User: The target is N(6)-L-threonylcarbamoyladenine synthase.

Target sequence: MSVILHIETATELCSVAVSQDAAIIFQTDNLQKDNKDSEPQAKKGTNHASALGVMVDEALSFTDNHAIPFDAVAVSSGPGSYTGLRIGVSMAKGIAYGRGLKLLSVPTLKVLCTPVLLVHDDLPEEALLCPMLDARRMEVYAALYTRALKAVEDVAPVVVDEHTFEQYLNERPIYFFGNGAEKCKQVIKHPNAHFLEGVPLLAKYMSPLAERKFLTEDFEDVAYFEPNYLKEFQATKPKNLL

Starting binder: MKNLTEEERFEIVNEMLKEIVKEEKEYLDNNPGATKEEIIAFLRKKFDKLKEKGFKSMAHFLFSEFVEIVKKVY

Predicted starting complex, target first:
Amino acid sequence: MSVILHIETATELCSVAVSQDAAIIFQTDNLQKDNKDSEPQAKKGTNHASALGVMVDEALSFTDNHAIPFDAVAVSSGPGSYTGLRIGVSMAKGIAYGRGLKLLSVPTLKVLCTPVLLVHDDLPEEALLCPMLDARRMEVYAALYTRALKAVEDVAPVVVDEHTFEQYLNERPIYFFGNGAEKCKQVIKHPNAHFLEGVPLLAKYMSPLAERKFLTEDFEDVAYFEPNYLKEFQATKPKNLL
Amino acid sequence: MKNLTEEERFEIVNEMLKEIVKEEKEYLDNNPGATKEEIIAFLRKKFDKLKEKGFKSMAHFLFSEFVEIVKKVY
């Protein structure tokens, strides 16, 4: 038995969910409701930190009103937005410390794969999943996973060009998705490259991996846990400083 | 099953996963001498039911996650 609060803040789309024994019993997000775009969009004009605070307060009020005590807090650990990850991890650590809960982390790119696995039941056995988050310019944060979410290429910043993952594309289909995938679609024309649209990064999709981590006691140290930033702060070096 | 929304699909998967976790615990409690291979065979039967309901990709992923723990522990 497990009651887990899930926090996802690696992009501008921010969400919170509560699971009880893997079932989602509460969820909320800042998703733009009347979105004309095929891709998920966050509501504009809200402070990311205050939006998360409201969502967390709603989740805690729901469980407190139903007398359902939490066992753990799970946080999407990155990579992604530096500011978003810092806010989400700080909130998760604060709740875990203040309520004496276990802290769990789930890699953000694996969270993004979950809705694909849920919806696309016909993926070829040899297919690779390539979740992608925007990392500015022509870079993305990406990994290559099997359908079992085993890494063929570990998560890294990737400079996207027409040869990106070509050695894998020559042998097998790759399914690209996430808010970084549009950059790849512009330059990767390989016939084995498939682009999935509308794949949401939402906290509820953390629950399968968070449940296993809770049941196997795969906990983070509340004092020392940090998000996976992948990139140190990169200041653009001015060519004409001198 | 084929006309299910994403939310309905996720609810079914989560309900079946809850049952599989319960059955795994009961199996291990009732079979303290079970081998790694026997435990994996038990789990395969449970996740095959999830595949048969039209959740092949999720079942493949979840089965792999369960098997990894068995290999670490047993």

All structures and effects here are computed, not measured by experiment.

The first round changes the binder by p.Asn14Trp, p.Lys56Tyr and p.Ser64Asp. Asn14 hydrogen-bonds to target Ala22's backbone, Lys56's backbone bonds to target Asp121, and Ser64 grazes target Ala148 and Lys150. Briefly: the effect on binding?

Model: Predicted binding improves, making this the working design. Trp14 packs against target Thr114, Leu118, Tyr205 and Pro208 and hydrogen-bonds to Ser207. Asp64 forms a salt bridge with target Lys150, while Tyr56 only brushes Asp121. Added burial and charge pairing may both help.

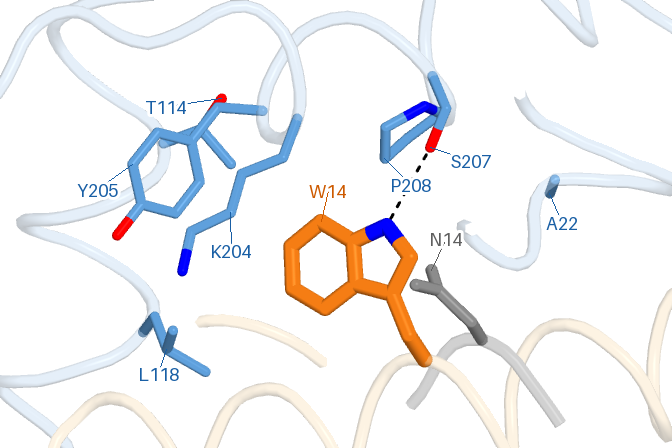
Binder p.Asn14Trp near target Leu118, Tyr205 and Pro208, with the old side chain gray, the new orange and target residues blue. Dashes in these pictures mark polar contacts in a single prediction; the discussion ignores those that don't recur across predictions.

User: Next come p.Phe10His, p.Leu62Ile and p.Ile69Val. Phe10 contacts target Ile24, Leu118, Lys204 and Tyr205; Leu62 meets Pro208; Ile69 meets Arg212 and Thr216. Does this variant hold on more tightly?

Model: Seemingly not; its predicted grip loosens sharply, with no reliable placement. Polar histidine may suit that largely hydrophobic patch poorly.

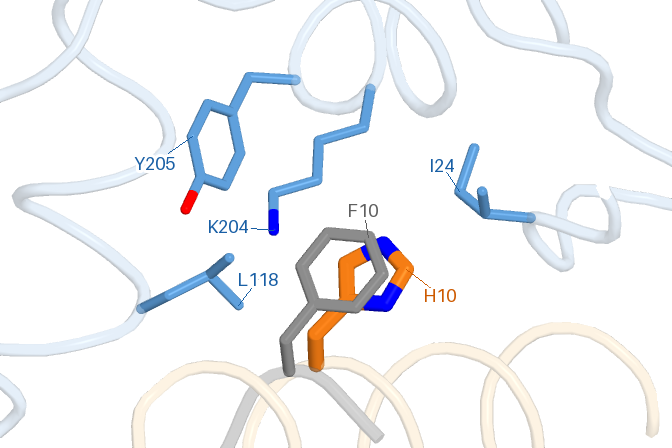
Binder p.Phe10His beside target Ile24, Leu118 and Tyr205.

User: Val13 rests on target Leu118, and His60 on Arg147 and Ala148. True or false: p.Val13Tyr with p.His60Asp strengthens binding.

Model: False; predicted binding is far weaker and the pose uncertain. Tyrosine may crowd the space that valine fills.

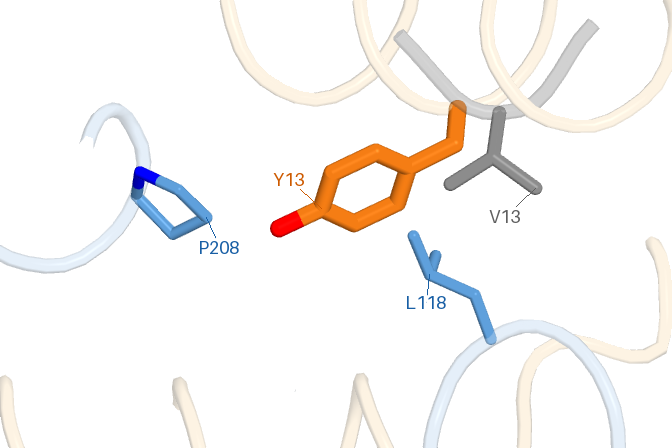
Binder p.Val13Tyr beside target Leu118 and Pro208.

User: Glu6 touches target Leu118 and Val119, pairs with Lys204 and hydrogen-bonds to Tyr205. Gly54 and Tyr56 skim target Asp121. Do p.Glu6Asp, p.Gly54Asn and p.Tyr56His impair binding?

Model: Yes, severely in the prediction, which finds no dependable pose. Losing glycine might strain the binder's loop, but the cause is unresolved.

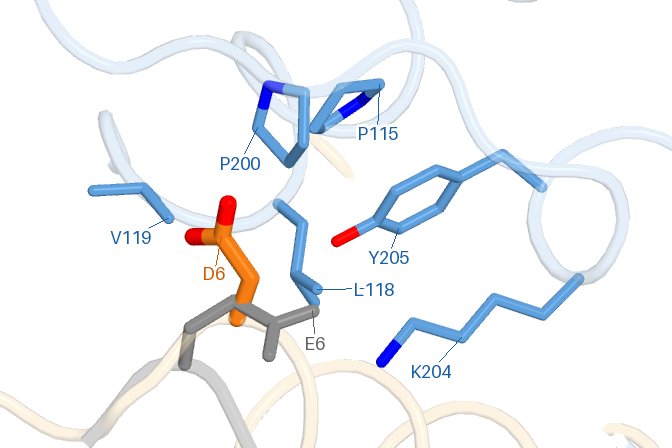
Binder p.Glu6Asp, overlaid on the earlier pose, near target Lys204 and Tyr205.

User: Glu6 and Tyr56 keep those partners, and Val73 grazes target Thr216. Briefly: p.Glu6Arg, p.Tyr56Ile, p.Val73Pro and binding?

Model: Predicted binding drops steeply, without a convincing pose. Arginine could repel target Lys204, and proline could disturb the binder's helix end.

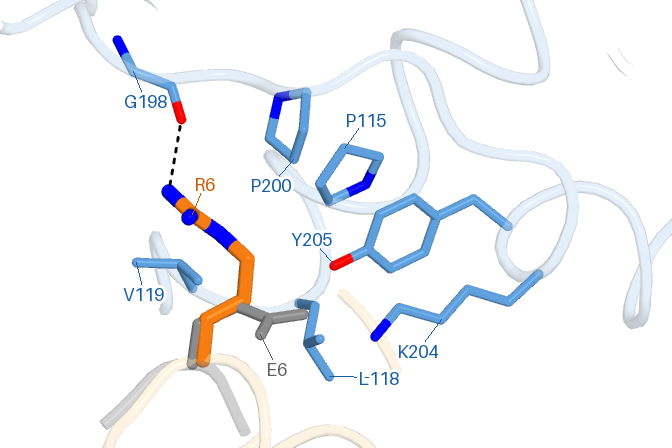
Binder p.Glu6Arg near target Val119, Lys204 and Tyr205.

User: Arg9 lies against target Leu118 and pairs with Asp121, Phe10 fills its hydrophobic patch, and Leu62 meets target Pro208. Do p.Arg9Ala, p.Phe10Leu and p.Leu62Lys tighten the hold?

Model: Seemingly not; the modelled hold is much looser and the placement unreliable. Smaller side chains and a charge beside Pro208 plausibly undermine hydrophobic packing.

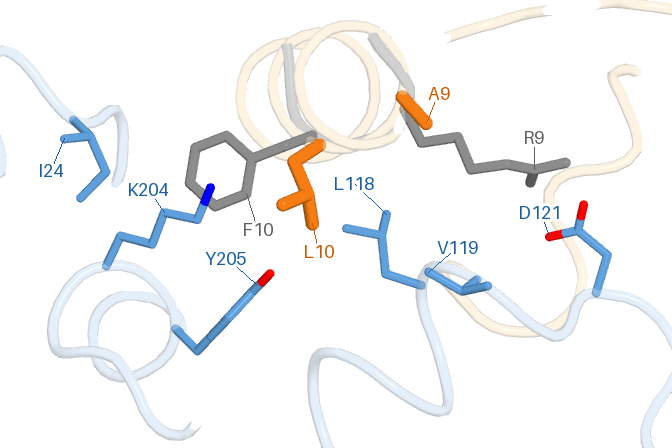
Binder p.Phe10Leu and p.Arg9Ala, overlaid on the earlier pose, near target Leu118, Asp121 and Tyr205.

User: Trp14 and Leu62 both touch target Pro208, with Trp14 also reaching Leu118 and Tyr205. True or false: p.Trp14Met with p.Leu62Phe strengthens binding.

Model: False; computed binding weakens greatly, and no trustworthy pose emerges. Position 62 may lack room for a ring, though methionine could also contribute.

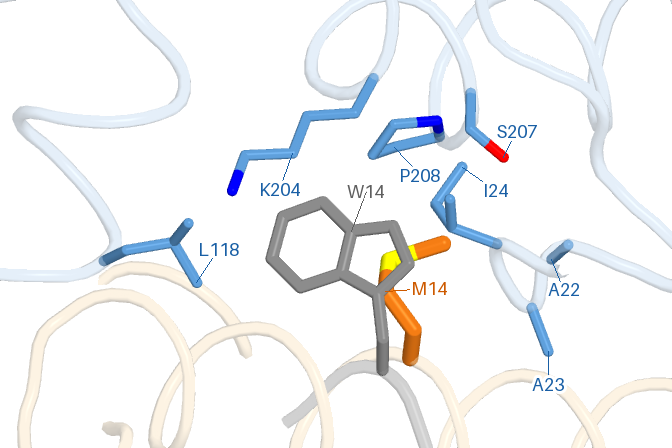
Binder p.Trp14Met near target Leu118, Ser207 and Pro208.

User: Arg9 meets target Leu118 and Asp121; Phe61 covers Leu117, Ala148, Leu149 and Leu209; Phe66 touches Arg212. Do p.Arg9Leu, p.Phe61Met and p.Phe66Tyr impair binding?

Model: No; predicted binding stays about level, and the working design stands. Leu9 loses the salt bridge but packs against target Leu118 and Val119. Met61 retains only Leu117 and Leu149, while Tyr66 hydrogen-bonds to target Pro208's backbone. Gains may offset losses.

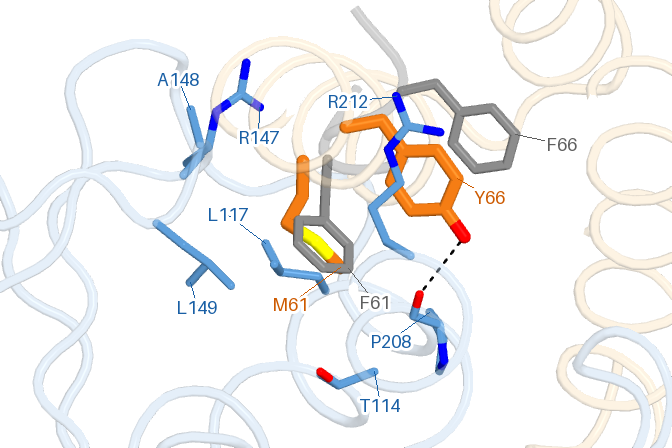
Binder p.Phe61Met and p.Phe66Tyr near target Leu117, Leu149, Pro208 and Arg212.

User: Glu6 pairs with target Lys204, Glu65 touches Leu209 and Arg212, and Glu68 touches Lys150. Briefly: p.Glu6Val, p.Glu65Gln, p.Glu68Leu and binding?

Model: The combination greatly impairs predicted binding, leaving the pose in doubt. Removing so much negative charge near basic target residues may be too costly.

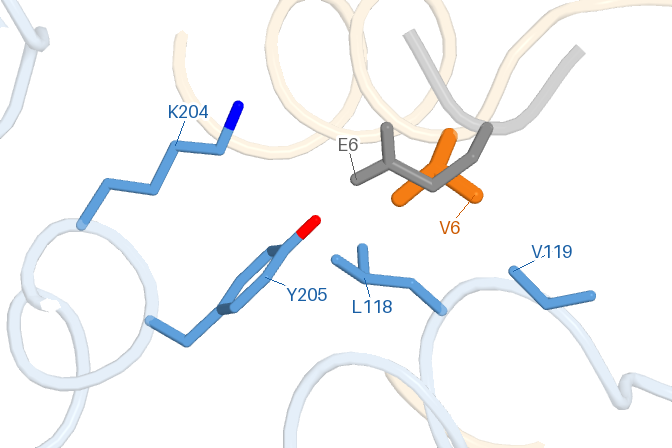
Binder p.Glu6Val beside target Val119, Lys204 and Tyr205.

User: Phe10 spans target Ile24, Leu118, Lys204 and Tyr205; Leu17 touches Ala22 and Pro208; binder Glu24 pairs with Arg212. Do p.Phe10Leu, p.Leu17Met and p.Glu24Tyr give a firmer grip?

Model: Seemingly not; the predicted grip is far weaker. Leu10 keeps only target Leu118 and Tyr205, Met17 loses Pro208, and Tyr24 finds no stable partner. Thinner packing and the lost salt bridge are plausible causes.

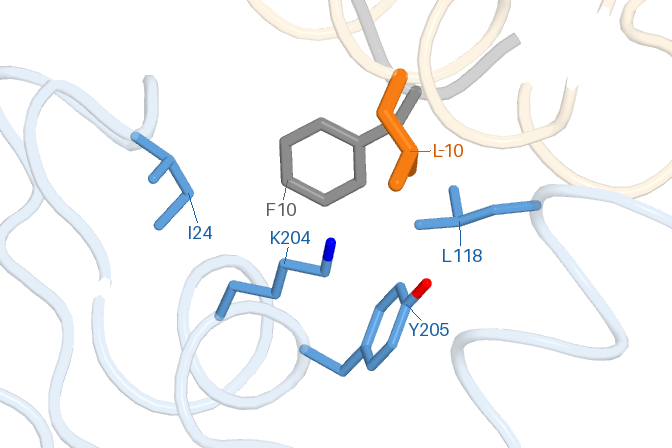
Binder p.Phe10Leu among target Ile24, Leu118, Lys204 and Tyr205.

User: Trp14 sits against target Thr114, Leu118, Tyr205 and Pro208, and His60 against Arg147 and Ala148. True or false: p.Trp14Asn with p.His60Tyr strengthens binding.

Model: True, predicted binding improves, and both changes enter the working design. The restored Asn14 now packs against target Ala23 and Ile24 and hydrogen-bonds to Ile24's backbone. Tyr60 keeps histidine's partners, perhaps covering them better. Tryptophan appears dispensable, though neither change is tested alone.

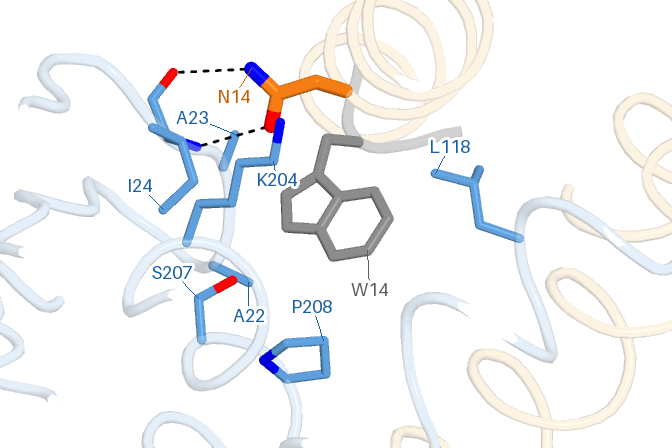
Binder p.Trp14Asn near target Ala23, Ile24 and Pro208.

User: Ser57 touches target Leu117 and bonds to His120's backbone, Glu65 pairs with target Arg212, and Val67 has no lasting contact. Do p.Ser57Asn, p.Glu65Gln and p.Val67Lys impair binding?

Model: No, they improve predicted binding and join the working design. Asn57 keeps serine's contacts, reaches target Leu123 and hydrogen-bonds to Arg147. Gln65 hydrogen-bonds to target Arg212, while Lys67 stays unengaged. Binder Met58 gains a backbone bond with target Leu117. The richer polar network may explain the gain.

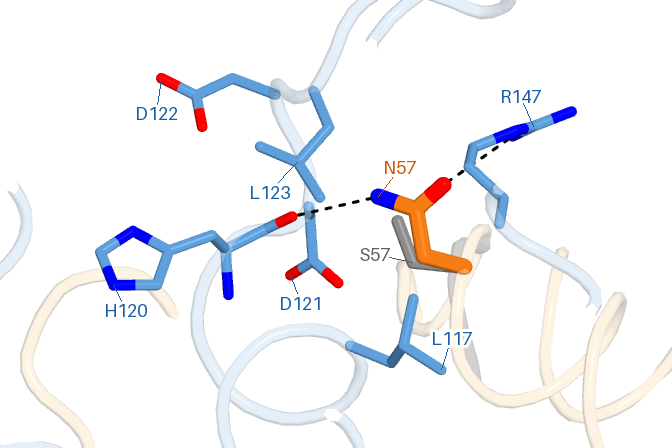
Binder p.Ser57Asn near target His120, Leu123 and Arg147.

User: Glu6 now engages target Val119, Lys204 and Tyr205, Asn57 has those new contacts, and Asp48 has no steady partner. Briefly: p.Glu6Ala, p.Asp48Gly, p.Asn57Ser and binding?

Model: Little predicted effect, so the working design stays. Ala6 hardly reaches the target, Gly48 remains unengaged, and Ser57 loses target Leu123 and Arg147. Binder Glu7 takes over the Lys204 salt bridge, possibly compensating. Asn57 alone may therefore not explain the previous gain.

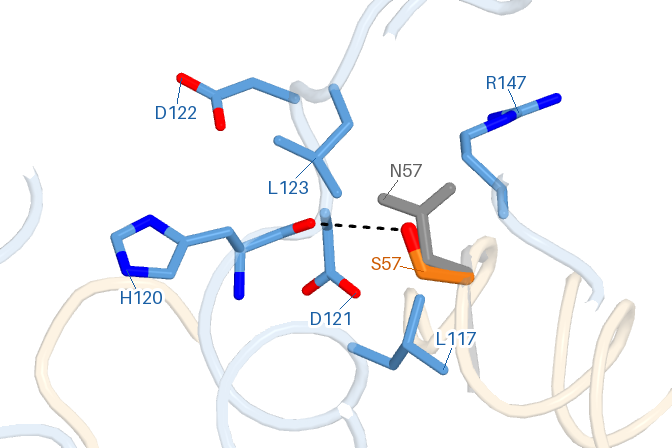
Binder p.Asn57Ser near target His120, Leu123 and Arg147.

User: Glu6 pairs with target Lys204, and Asn14 bonds to target Ile24's backbone. Do p.Glu6Tyr and p.Asn14Gly tighten the hold?

Model: Seemingly not; the modelled hold loosens greatly. Tyr6 shifts to target Pro115, Val119 and Pro200, while Gly14 merely grazes Ala23. Glycine removes a hydrogen bond and may destabilize the binder's helix.

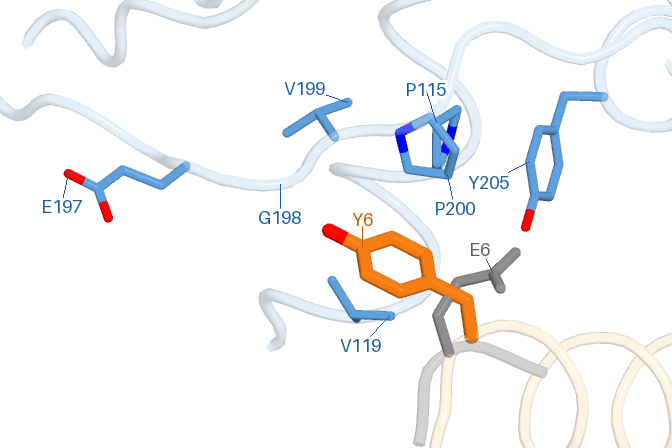
Binder p.Glu6Tyr near target Pro115, Val119 and Pro200.

User: Glu6 engages target Val119, Lys204 and Tyr205, and Tyr60 rests on Arg147 and Ala148. True or false: p.Glu6Asp with p.Tyr60Lys strengthens binding.

Model: False; predicted binding is essentially unchanged, and neither change is kept. Asp6 retains only target Val119, and Lys60 has no stable contact. New packing by binder Gln65 on target Pro208 and Arg212 might compensate.

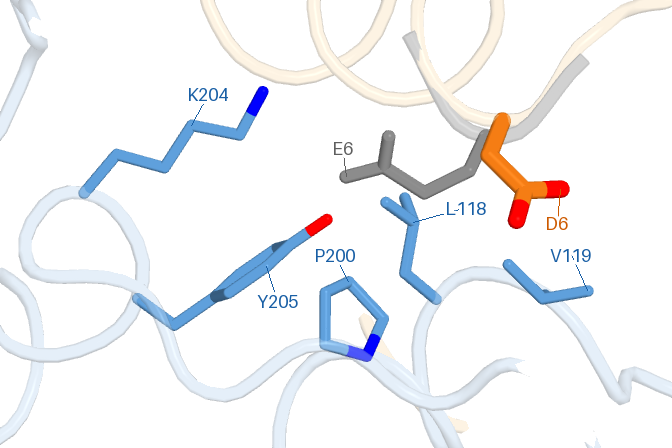
Binder p.Glu6Asp near target Val119, Lys204 and Tyr205.

User: Glu6 has those same partners, Leu17 touches target Ala22, and Phe61 covers Leu117, Ala148, Leu149, Pro208 and Leu209. Do p.Glu6Ile, p.Leu17Glu and p.Phe61Met impair binding?

Model: Yes, predicted binding suffers badly. Ile6 trades polar bonds for packing, Glu17 scarcely reaches the target, and Met61 loses target Pro208 and Leu209. Since Met61 is tolerated in another combination, suspicion falls more on Ile6 or the charge at 17.

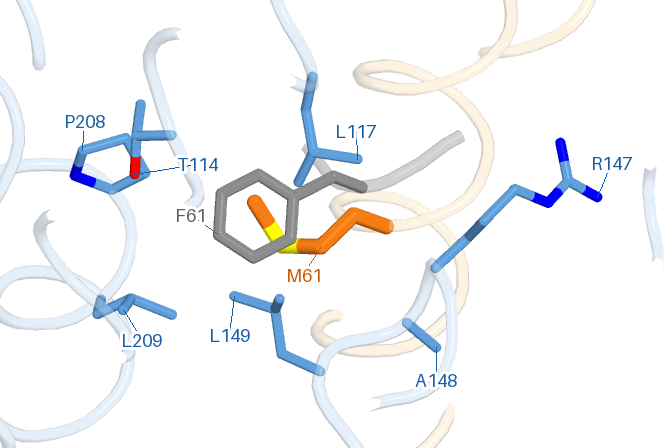
Binder p.Phe61Met near target Leu117, Leu149, Pro208 and Leu209.

User: Which design is best overall, and what does this target want?

Model: The round twelve design, predicted with a confident interface to bind far better than the start. It carries p.Lys56Tyr, p.Ser57Asn, p.His60Tyr, p.Ser64Asp, p.Glu65Gln and p.Val67Lys.

Its sequence: MKNLTEEERFEIVNEMLKEIVKEEKEYLDNNPGATKEEIIAFLRKKFDKLKEKGFYNMAYFLFDQFKEIVKKVY

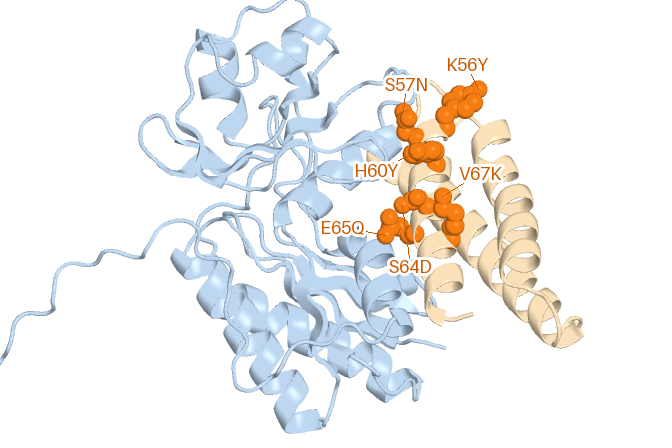
The final complex, target pale blue and binder pale orange, with side chains differing from the start as orange spheres.

The predictions favor hydrophobic binder residues over target Leu117, Leu118, Tyr205 and Pro208: aromatic Phe10, compact Val13, Met58, Phe61 and Leu62, with Leu17 against target Ala22. Around them, they favor hydrogen-bonding side chains, with Asn14 at target Ile24's backbone, Asn57 by His120 and Arg147, and Gln65 at Arg212. An acidic residue near target Lys204 also seems useful, although alanine and aspartate at binder position 6 are each tolerated in one combination. Position 60 accepts tyrosine or lysine.

They disfavor replacing Phe10, Leu17 or Leu62, putting glycine at 14, and placing bulky or branched side chains at 6 or tyrosine at 13. Because every round combines changes, these individual preferences remain inferences.